User: What surface does this minibinder cover on its target, a SpaA-like prealbumin fold domain-containing protein from Clostridium?

Target: MNDTFSEVDSQSTDNANGEIIVTSVLGSGENELLQGVKINLYKINGLSPVLIESKITDEEGKVIFGGIENGCYRIIEIIDKRYFEKPKYTKWNEITIDDANKKQNLVVINKIKKLAAQNEHRI

Starting binder: MSEAEEERQLRRLIRELREIFARNPGASAETLRPYLYKLLARAASEEVQRRLYRVFRVLFREHEARKRAAQ

Predicted complex (target, then binder):
């Protein structure tokens, strides 16, 4: 039996210390924090993305994904498409976690679809 | 829409929002959010949307406090 620890244990534990913070907001230049929106975290490895976690934004409009291994990730916000335009991810919705970039922040901007188009009954 | 027309609209939407809470005293956030989104979609501007959403957050906090006190 090998009672001596080697490098393997530190590899698996140390690599899972990344953090991704997602803030969802309603609107425009004066953004309101958008609570109750679902945020999915996928891992990307050149194959089909794999869902890692799914969380709901809190009262501060935030989701925190902790214990993230080094790698490439994609953030997808799930919001009611009947009322909202496609989410806009500031800069990019793909995130790299590595030894130099253990903490990453992303803001997702949500706009309500133009109501004037919905209220027009004429073509 | 003028600012005066937007202010009148906001007052109507807030009244509707208060009625939704009054008619659904035990409702969860998941139940209430679709009603909110319908009202936000009727707003004439982002300013009306922002102000209505701020009111919703206040009303929802009060709603949750009432639920907690009743349970």
């Amino acid at each position: 039996m090998n009672d001596t620890f080697s490098e393997v244990d530190s590899q698996s534990t140390d690599n899972a210390n990344g953090e991704i913070i997602v803030t969802s907001v309603l609107g425009s230049g004066e953004n309101e924090l958008l609570q109750g929106v679902k945020i999915n975290l996928y891992k990307i490895n050149g194959l089909s993305p794999v869902l890692i976690e799914s969380k709901i934004t809190d009262e501060e409009g935030k989701v925190i994904f902790g214990g993230i291994e080094n790698g490439c990730y994609r953030i997808i916000e799930i919001i009611d498409k009947r009322y909202f335009e496609k989410p806009k991810y500031t800069k990019w919705n793909e995130i790299t976690i590595d030894d130099a970039n253990k903490k990453q922040n992303l803001v997702v901007i949500n706009k309500i679809k133009k109501l004037a188009a919905q209220n027009e009954h004429r073509i | 829409m003028s600012e005066a027309e937007e202010e009148r609209q906001l007052r109507r939407l807030i009244r509707e929002l208060r009625e939704i809470f009054a008619r659904n005293p035990g409702a969860s956030a998941e139940t209430l959010r679709p009603y909110l989104y319908k009202l936000l979609a009727r707003a004439a501007s982002e300013e009306v949307q922002r102000r209505l959403y701020r009111v919703f957050r206040v009303l929802f906090r009060e709603h949750e406090a009432r639920k907690r006190a009743a349970q």

Reply: It covers a patch of strands and loops. The binder's second helix lies against target Gly36, Tyr83, Phe84 and Ile112. Its third helix meets target Leu26, Leu34 and Ile112, along with the charged Glu30, Glu32, Glu59 and Lys111. All structures and binding effects here are computed, and would take experiments to confirm.

User: Each trial makes one swap in the working design, the best binder so far. Does Leu40Met strengthen, weaken or preserve binding?

Reply: Preserves it, by this estimate. Leucine rests against target Ile112, and the flexible methionine keeps that contact while also reaching target Leu26. The extra reach brings no clear gain, so Leu40 stays.

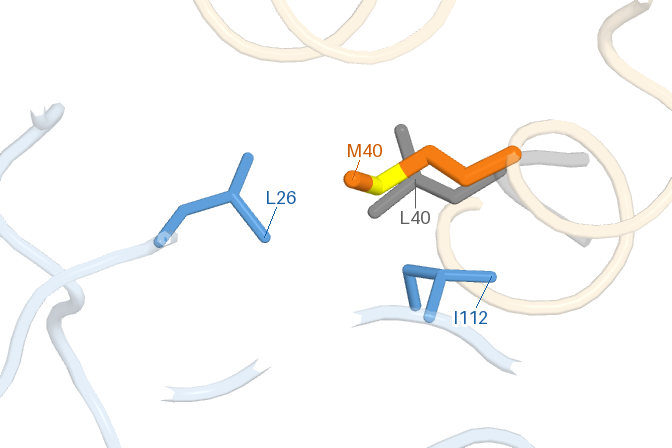
Leu40Met beside target Leu26 and Ile112, with the old side chain in gray, the new one in orange and target residues in blue. Only one of the repeated predictions is pictured each time, with dashes for its possible hydrogen bonds; only those that persist from model to model count as bonds in the text.

User: Does the Arg61Leu variant bind less or more avidly than the working design?

Reply: Less avidly, in the prediction. Arg61 forms a salt bridge with target Glu59, while the leucine variant cannot be placed reliably. A greasy side chain may be a poor neighbor for that acidic group.

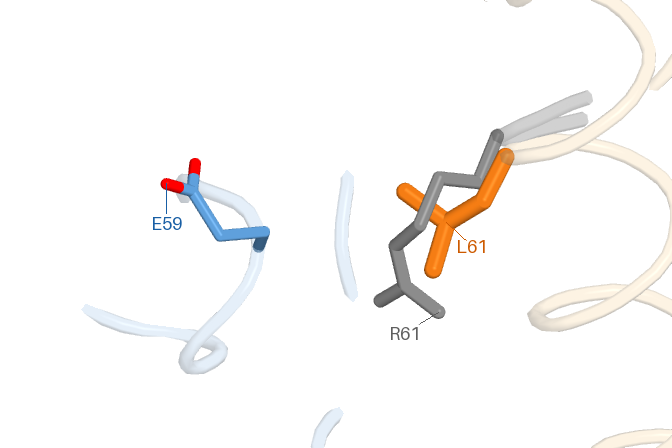
Arg61Leu with target Glu59.

User: Should Tyr37Ser be considered a downgrade?

Reply: Yes, a large predicted downgrade. The binder's tyrosine lies against target Tyr83 and Phe84, and with serine the binding arrangement becomes uncertain. Serine is probably far too small to cover those two rings.

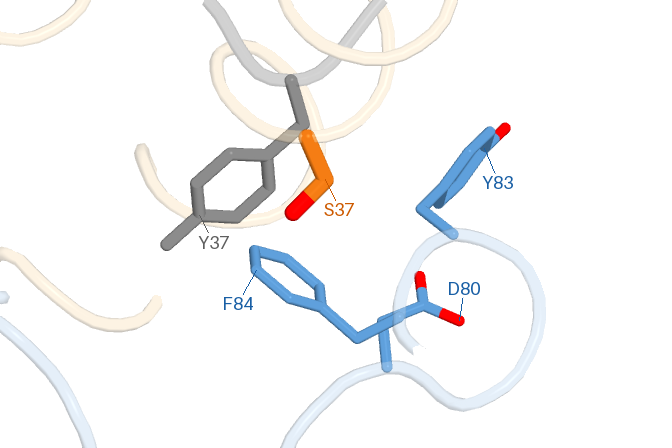
Tyr37Ser with target Asp80, Tyr83 and Phe84.

User: Is Tyr37Ile likely to strengthen binding?

Reply: No, it is expected to weaken it greatly. Again no dependable arrangement emerges to replace tyrosine's contacts with target Tyr83 and Phe84. Since isoleucine is hydrophobic, the site seems to need more than that, perhaps a broad, flat ring. Tyr37 stays.

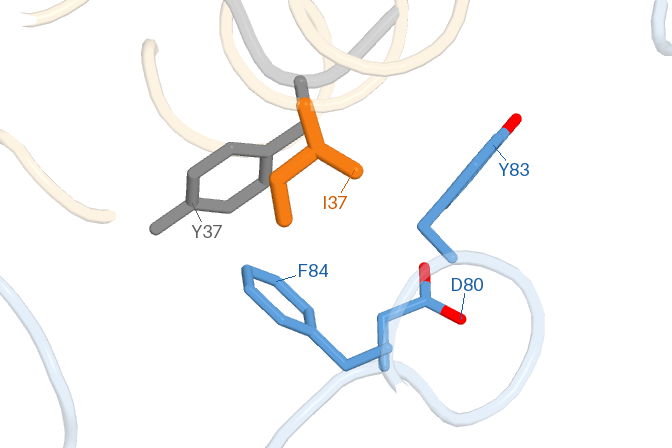
Tyr37Ile with target Asp80, Tyr83 and Phe84.

User: What is your best estimate of the effect of Pro34Gln on binding?

Reply: It strengthens it, by this estimate, and joins the working design. Proline has no consistent contact with the target, and glutamine only grazes target Arg82. That explains little, though replacing proline restores a backbone NH and may steady the second helix.

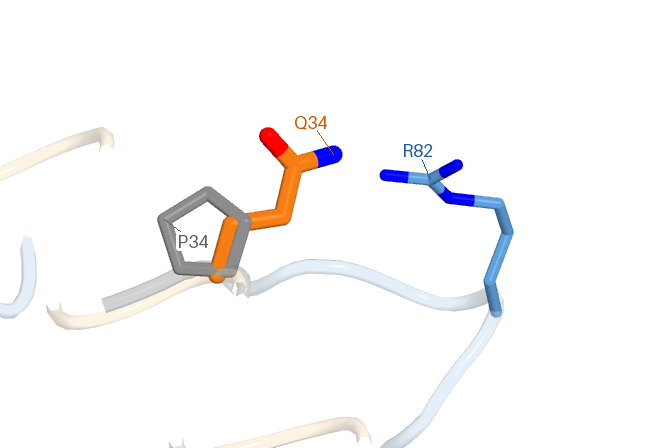
Pro34Gln with target Arg82.

User: Does the Leu40Tyr variant bind less or more avidly?

Reply: Far less avidly, as modelled. Leucine sits against target Ile112, whereas the tyrosine variant has no trustworthy placement. A rigid ring with a polar tip may not fit a space that accepts leucine or methionine.

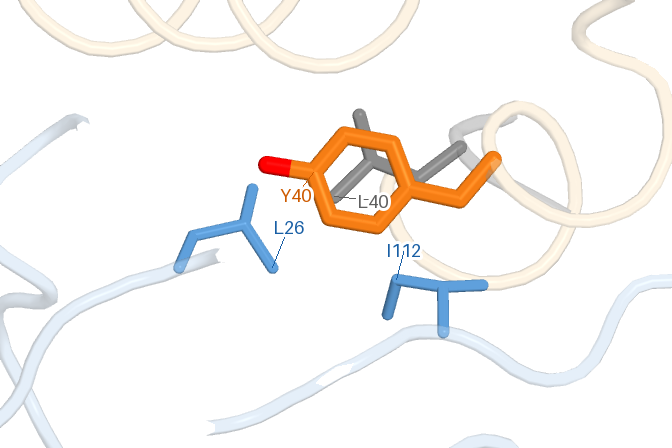
Leu40Tyr with target Leu26 and Ile112.

User: Is Arg54Met a downgrade from the working design?

Reply: Yes, a predicted downgrade. Arginine both lies along target Glu32 and forms a salt bridge with it. Methionine keeps the contact but has no charge, which suggests that positive charge is useful beside this acidic loop.

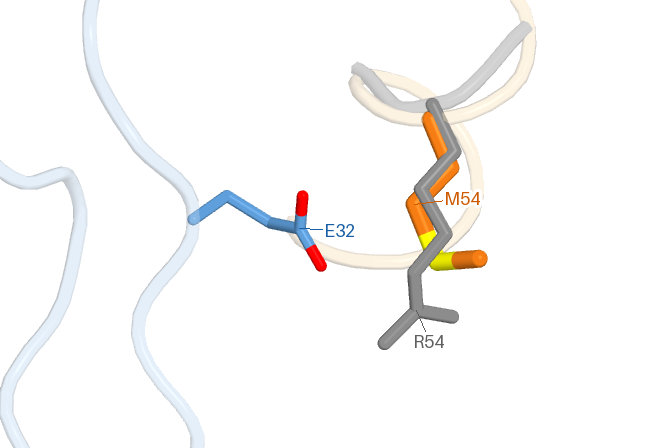
Arg54Met with target Glu32.

User: Is Ala41Met likely to strengthen binding?

Reply: Yes, the prediction says so, and Met41 is carried forward. Alanine only brushes target Tyr83 and Ile112. Methionine settles against both and reaches target Leu115, apparently filling hydrophobic space that a methyl group leaves open.

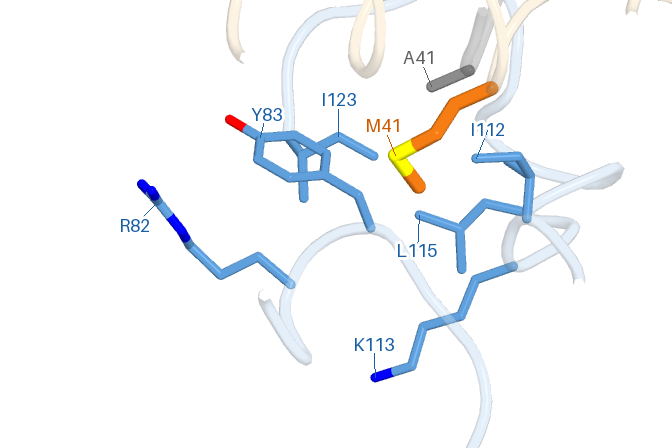
Ala41Met with target residues including Tyr83, Ile112 and Leu115.

User: Does Tyr53Phe strengthen, weaken or preserve binding?

Reply: Weakens it, by this estimate. Both rings contact target Leu26, Glu32 and Leu34, but phenylalanine loses tyrosine's hydrogen bonds to the backbone of target Leu33 and Gln35. Nearby, the salt bridge to target Glu30 passes from binder Arg50 to Arg54. The missing hydroxyl is the likeliest cause, so Tyr53 stays.

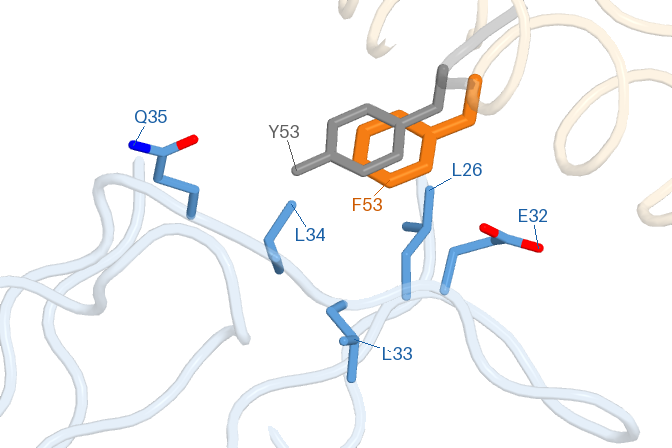
Tyr53Phe with target Leu26, Glu32, Leu33, Leu34 and Gln35.

User: How avidly does the Gln49Thr variant bind, compared with the working design?

Reply: More avidly, as computed, so Thr49 is adopted. Glutamine leans on target Ile112, whereas threonine hydrogen-bonds to target Lys114. Binder Leu40 gains a backbone hydrogen bond to that lysine, and binder Met41 and Glu46 gain contacts with target Lys113 and Ser28, respectively. Binder Arg50 loses its hold on the backbone of target Glu30, but binder Glu47 also leaves that like charge. The shorter side chain may let the interface settle more comfortably.

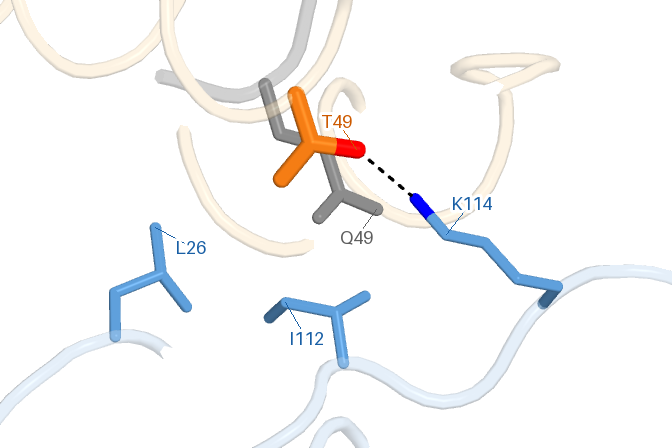
Gln49Thr with target Leu26, Ile112 and Lys114.

User: Should Ala43Glu count as a downgrade?

Reply: Yes, a large one in the prediction. Either residue in this binder loop makes a backbone hydrogen bond to target Lys114. Elsewhere, binder Gln34 gains contact with target Tyr83 and binder Tyr37 with target Ile112, while binder Arg33 leaves target Gly36. These shifts do not readily explain so large a loss.

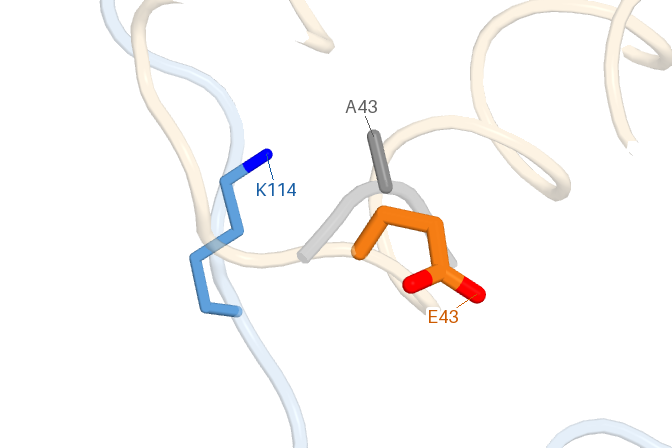
Ala43Glu with target Lys114.

User: Is Ser45Lys likely to strengthen binding?

Reply: No, it is predicted to weaken it. Serine lightly touches target Lys114, lysine finds no lasting partner, and binder Arg33 again leaves target Gly36. The cause is unclear, though serine often caps the start of a helix and may do so here.

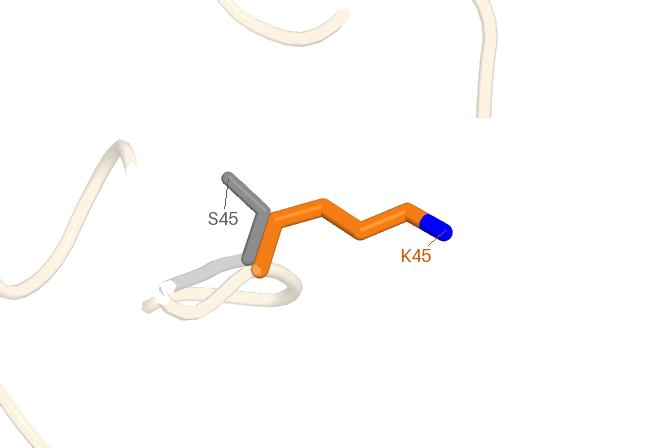
Ser45Lys, with no target residue close enough to be drawn.

User: What is your estimate for Leu40Val?

Reply: It weakens binding greatly, by this estimate. Leucine now contacts target Ile112 and bonds through its backbone to target Lys114, while the valine variant cannot be positioned with confidence. Valine is shorter and branches next to the backbone, so it may both fall short of the target and suit the helix poorly.

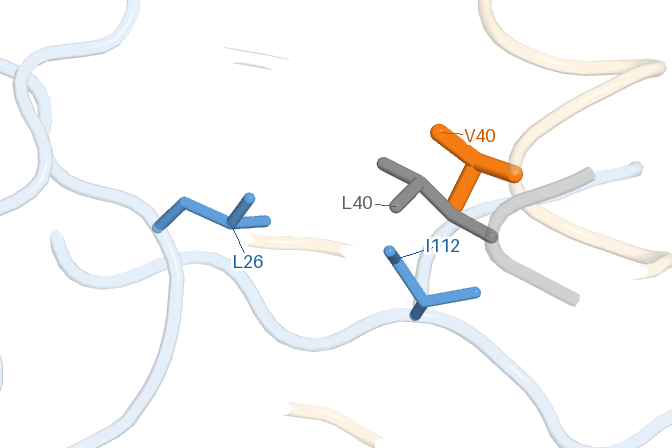
Leu40Val with target Leu26 and Ile112.

User: Does the Glu46Asp variant bind less or more avidly?

Reply: About equally avidly, as modelled, so Glu46 stays. Glutamate contacts target Ser28, hydrogen-bonds to the backbone of target Gly29 and forms a salt bridge with target Lys111. The shorter aspartate rests on Ser28 and Gly29 without either bond, while binder Tyr37 gains contact with target Ile112. The salt bridge itself therefore seems dispensable.

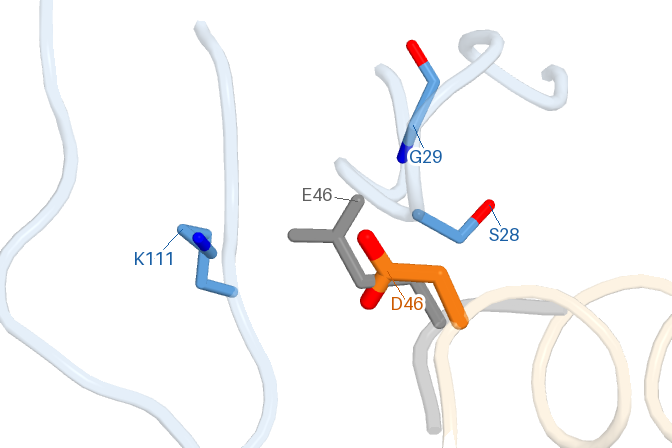
Glu46Asp with target Ser28, Gly29 and Lys111.

User: Is Arg61Gln a downgrade?

Reply: No, essentially a lateral move in the prediction, and Arg61 stays. Glutamine gives up the salt bridge to target Glu59 and makes no regular contact in its place. This suggests that leucine's trouble here has more to do with its nonpolar character than with the lost bridge.

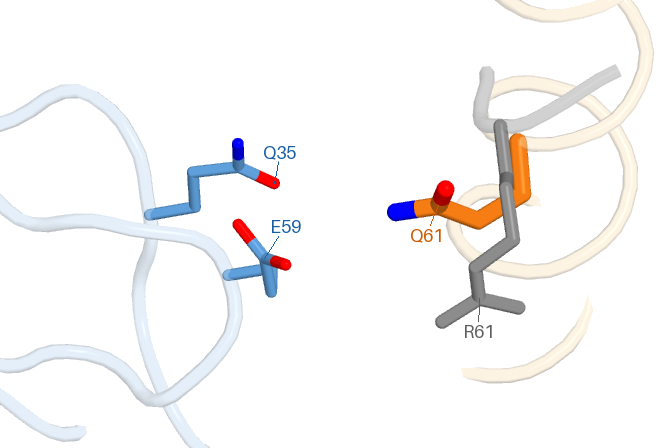
Arg61Gln with target Gln35 and Glu59.

User: Is Glu46Lys likely to strengthen binding?

Reply: No, it is expected to weaken it sharply. Lysine keeps the contact with target Ser28 but loses the bonds to target Gly29 and Lys111. Aspartate loses those too at no clear cost, so the likelier problem is a long, positive side chain near Lys111.

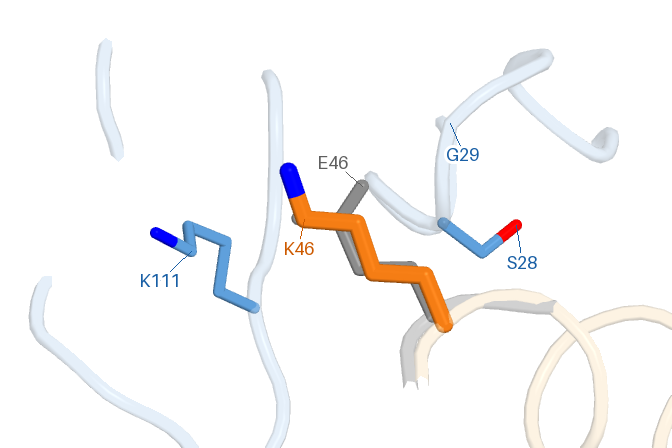
Glu46Lys with target Ser28, Gly29 and Lys111.

User: Does Gln34Glu strengthen, weaken or preserve binding?

Reply: Preserves it, by this estimate, so Gln34 remains. Glutamine only skims target Arg82 and Tyr83. Glutamate forms a salt bridge with Arg82, and both touches and hydrogen-bonds to Tyr83. The cost of pulling a charged group away from water may offset those new bonds.

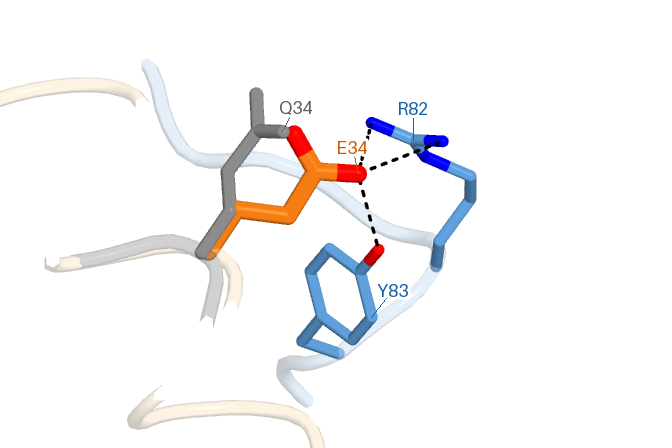
Gln34Glu with target Arg82 and Tyr83.

User: Does the Arg33Leu variant bind less or more avidly?

Reply: Much less avidly, as computed. Arginine lies over target Gly36, whereas leucine makes only glancing contact with target Gln35 and Gly36. Binder Ala43 also loses its backbone hydrogen bond to target Lys114. Arginine's length may be needed to reach this spot and keep the binder seated.

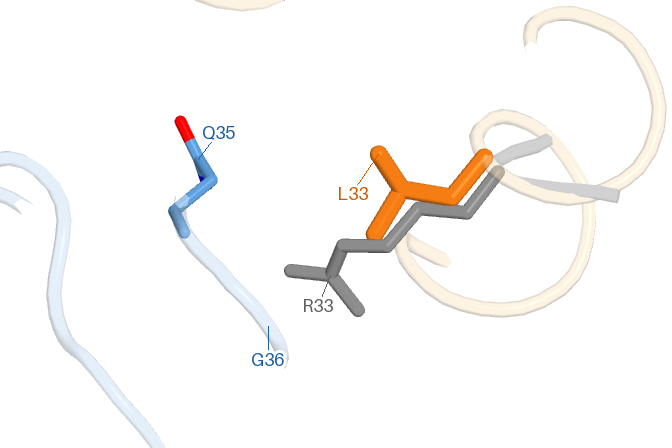
Arg33Leu with target Gln35 and Gly36.

User: Which design comes out best overall?

Reply: The one carrying Pro34Gln/Ala41Met/Gln49Thr. Its predicted binding is far better than that of the starting design, and its interface is modelled with confidence.

Final binder: MSEAEEERQLRRLIRELREIFARNPGASAETLRQYLYKLLMRAASEEVTRRLYRVFRVLFREHEARKRAAQ

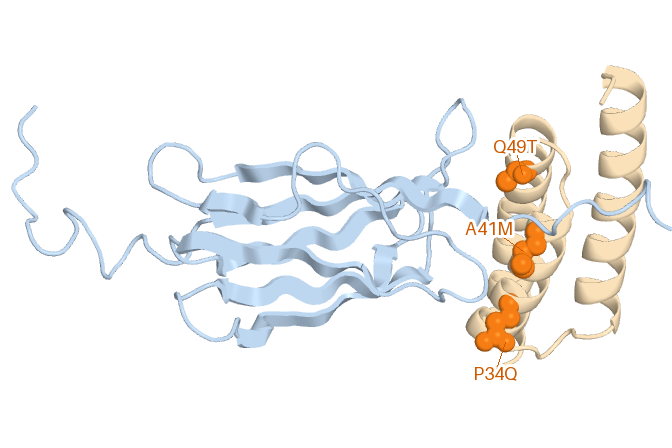
The whole final complex, with the target in pale blue, the binder in pale orange and the side chains that differ from the start as orange spheres.

User: What does this target want from a binder?

Reply: The predictions favor a well-fitted hydrophobic center. That means Tyr37 against target Tyr83 and Phe84, leucine or methionine at binder position 40 against target Ile112, and Met41 reaching target Tyr83, Ile112 and Leu115. They also favor Tyr53, with its hydroxyl available to the target backbone, and the small, polar Thr49 beside target Lys114.

Around that center, they favor Arg33 over target Gly36, Arg54 by target Glu32, and an acidic residue at binder position 46. Binder position 34 takes glutamine or glutamate, with glutamine preferred to proline, and position 61 takes arginine or glutamine. Making or losing a salt bridge does not by itself decide the predicted outcome.

In the binder, the predictions argue against serine or isoleucine at 37, valine or tyrosine at 40, phenylalanine at 53, lysine at 46, leucine at 33 or 61, and methionine at 54. They also favor leaving the loop's small Ala43 and Ser45 in place, since the longer, charged replacements tried there both fare worse.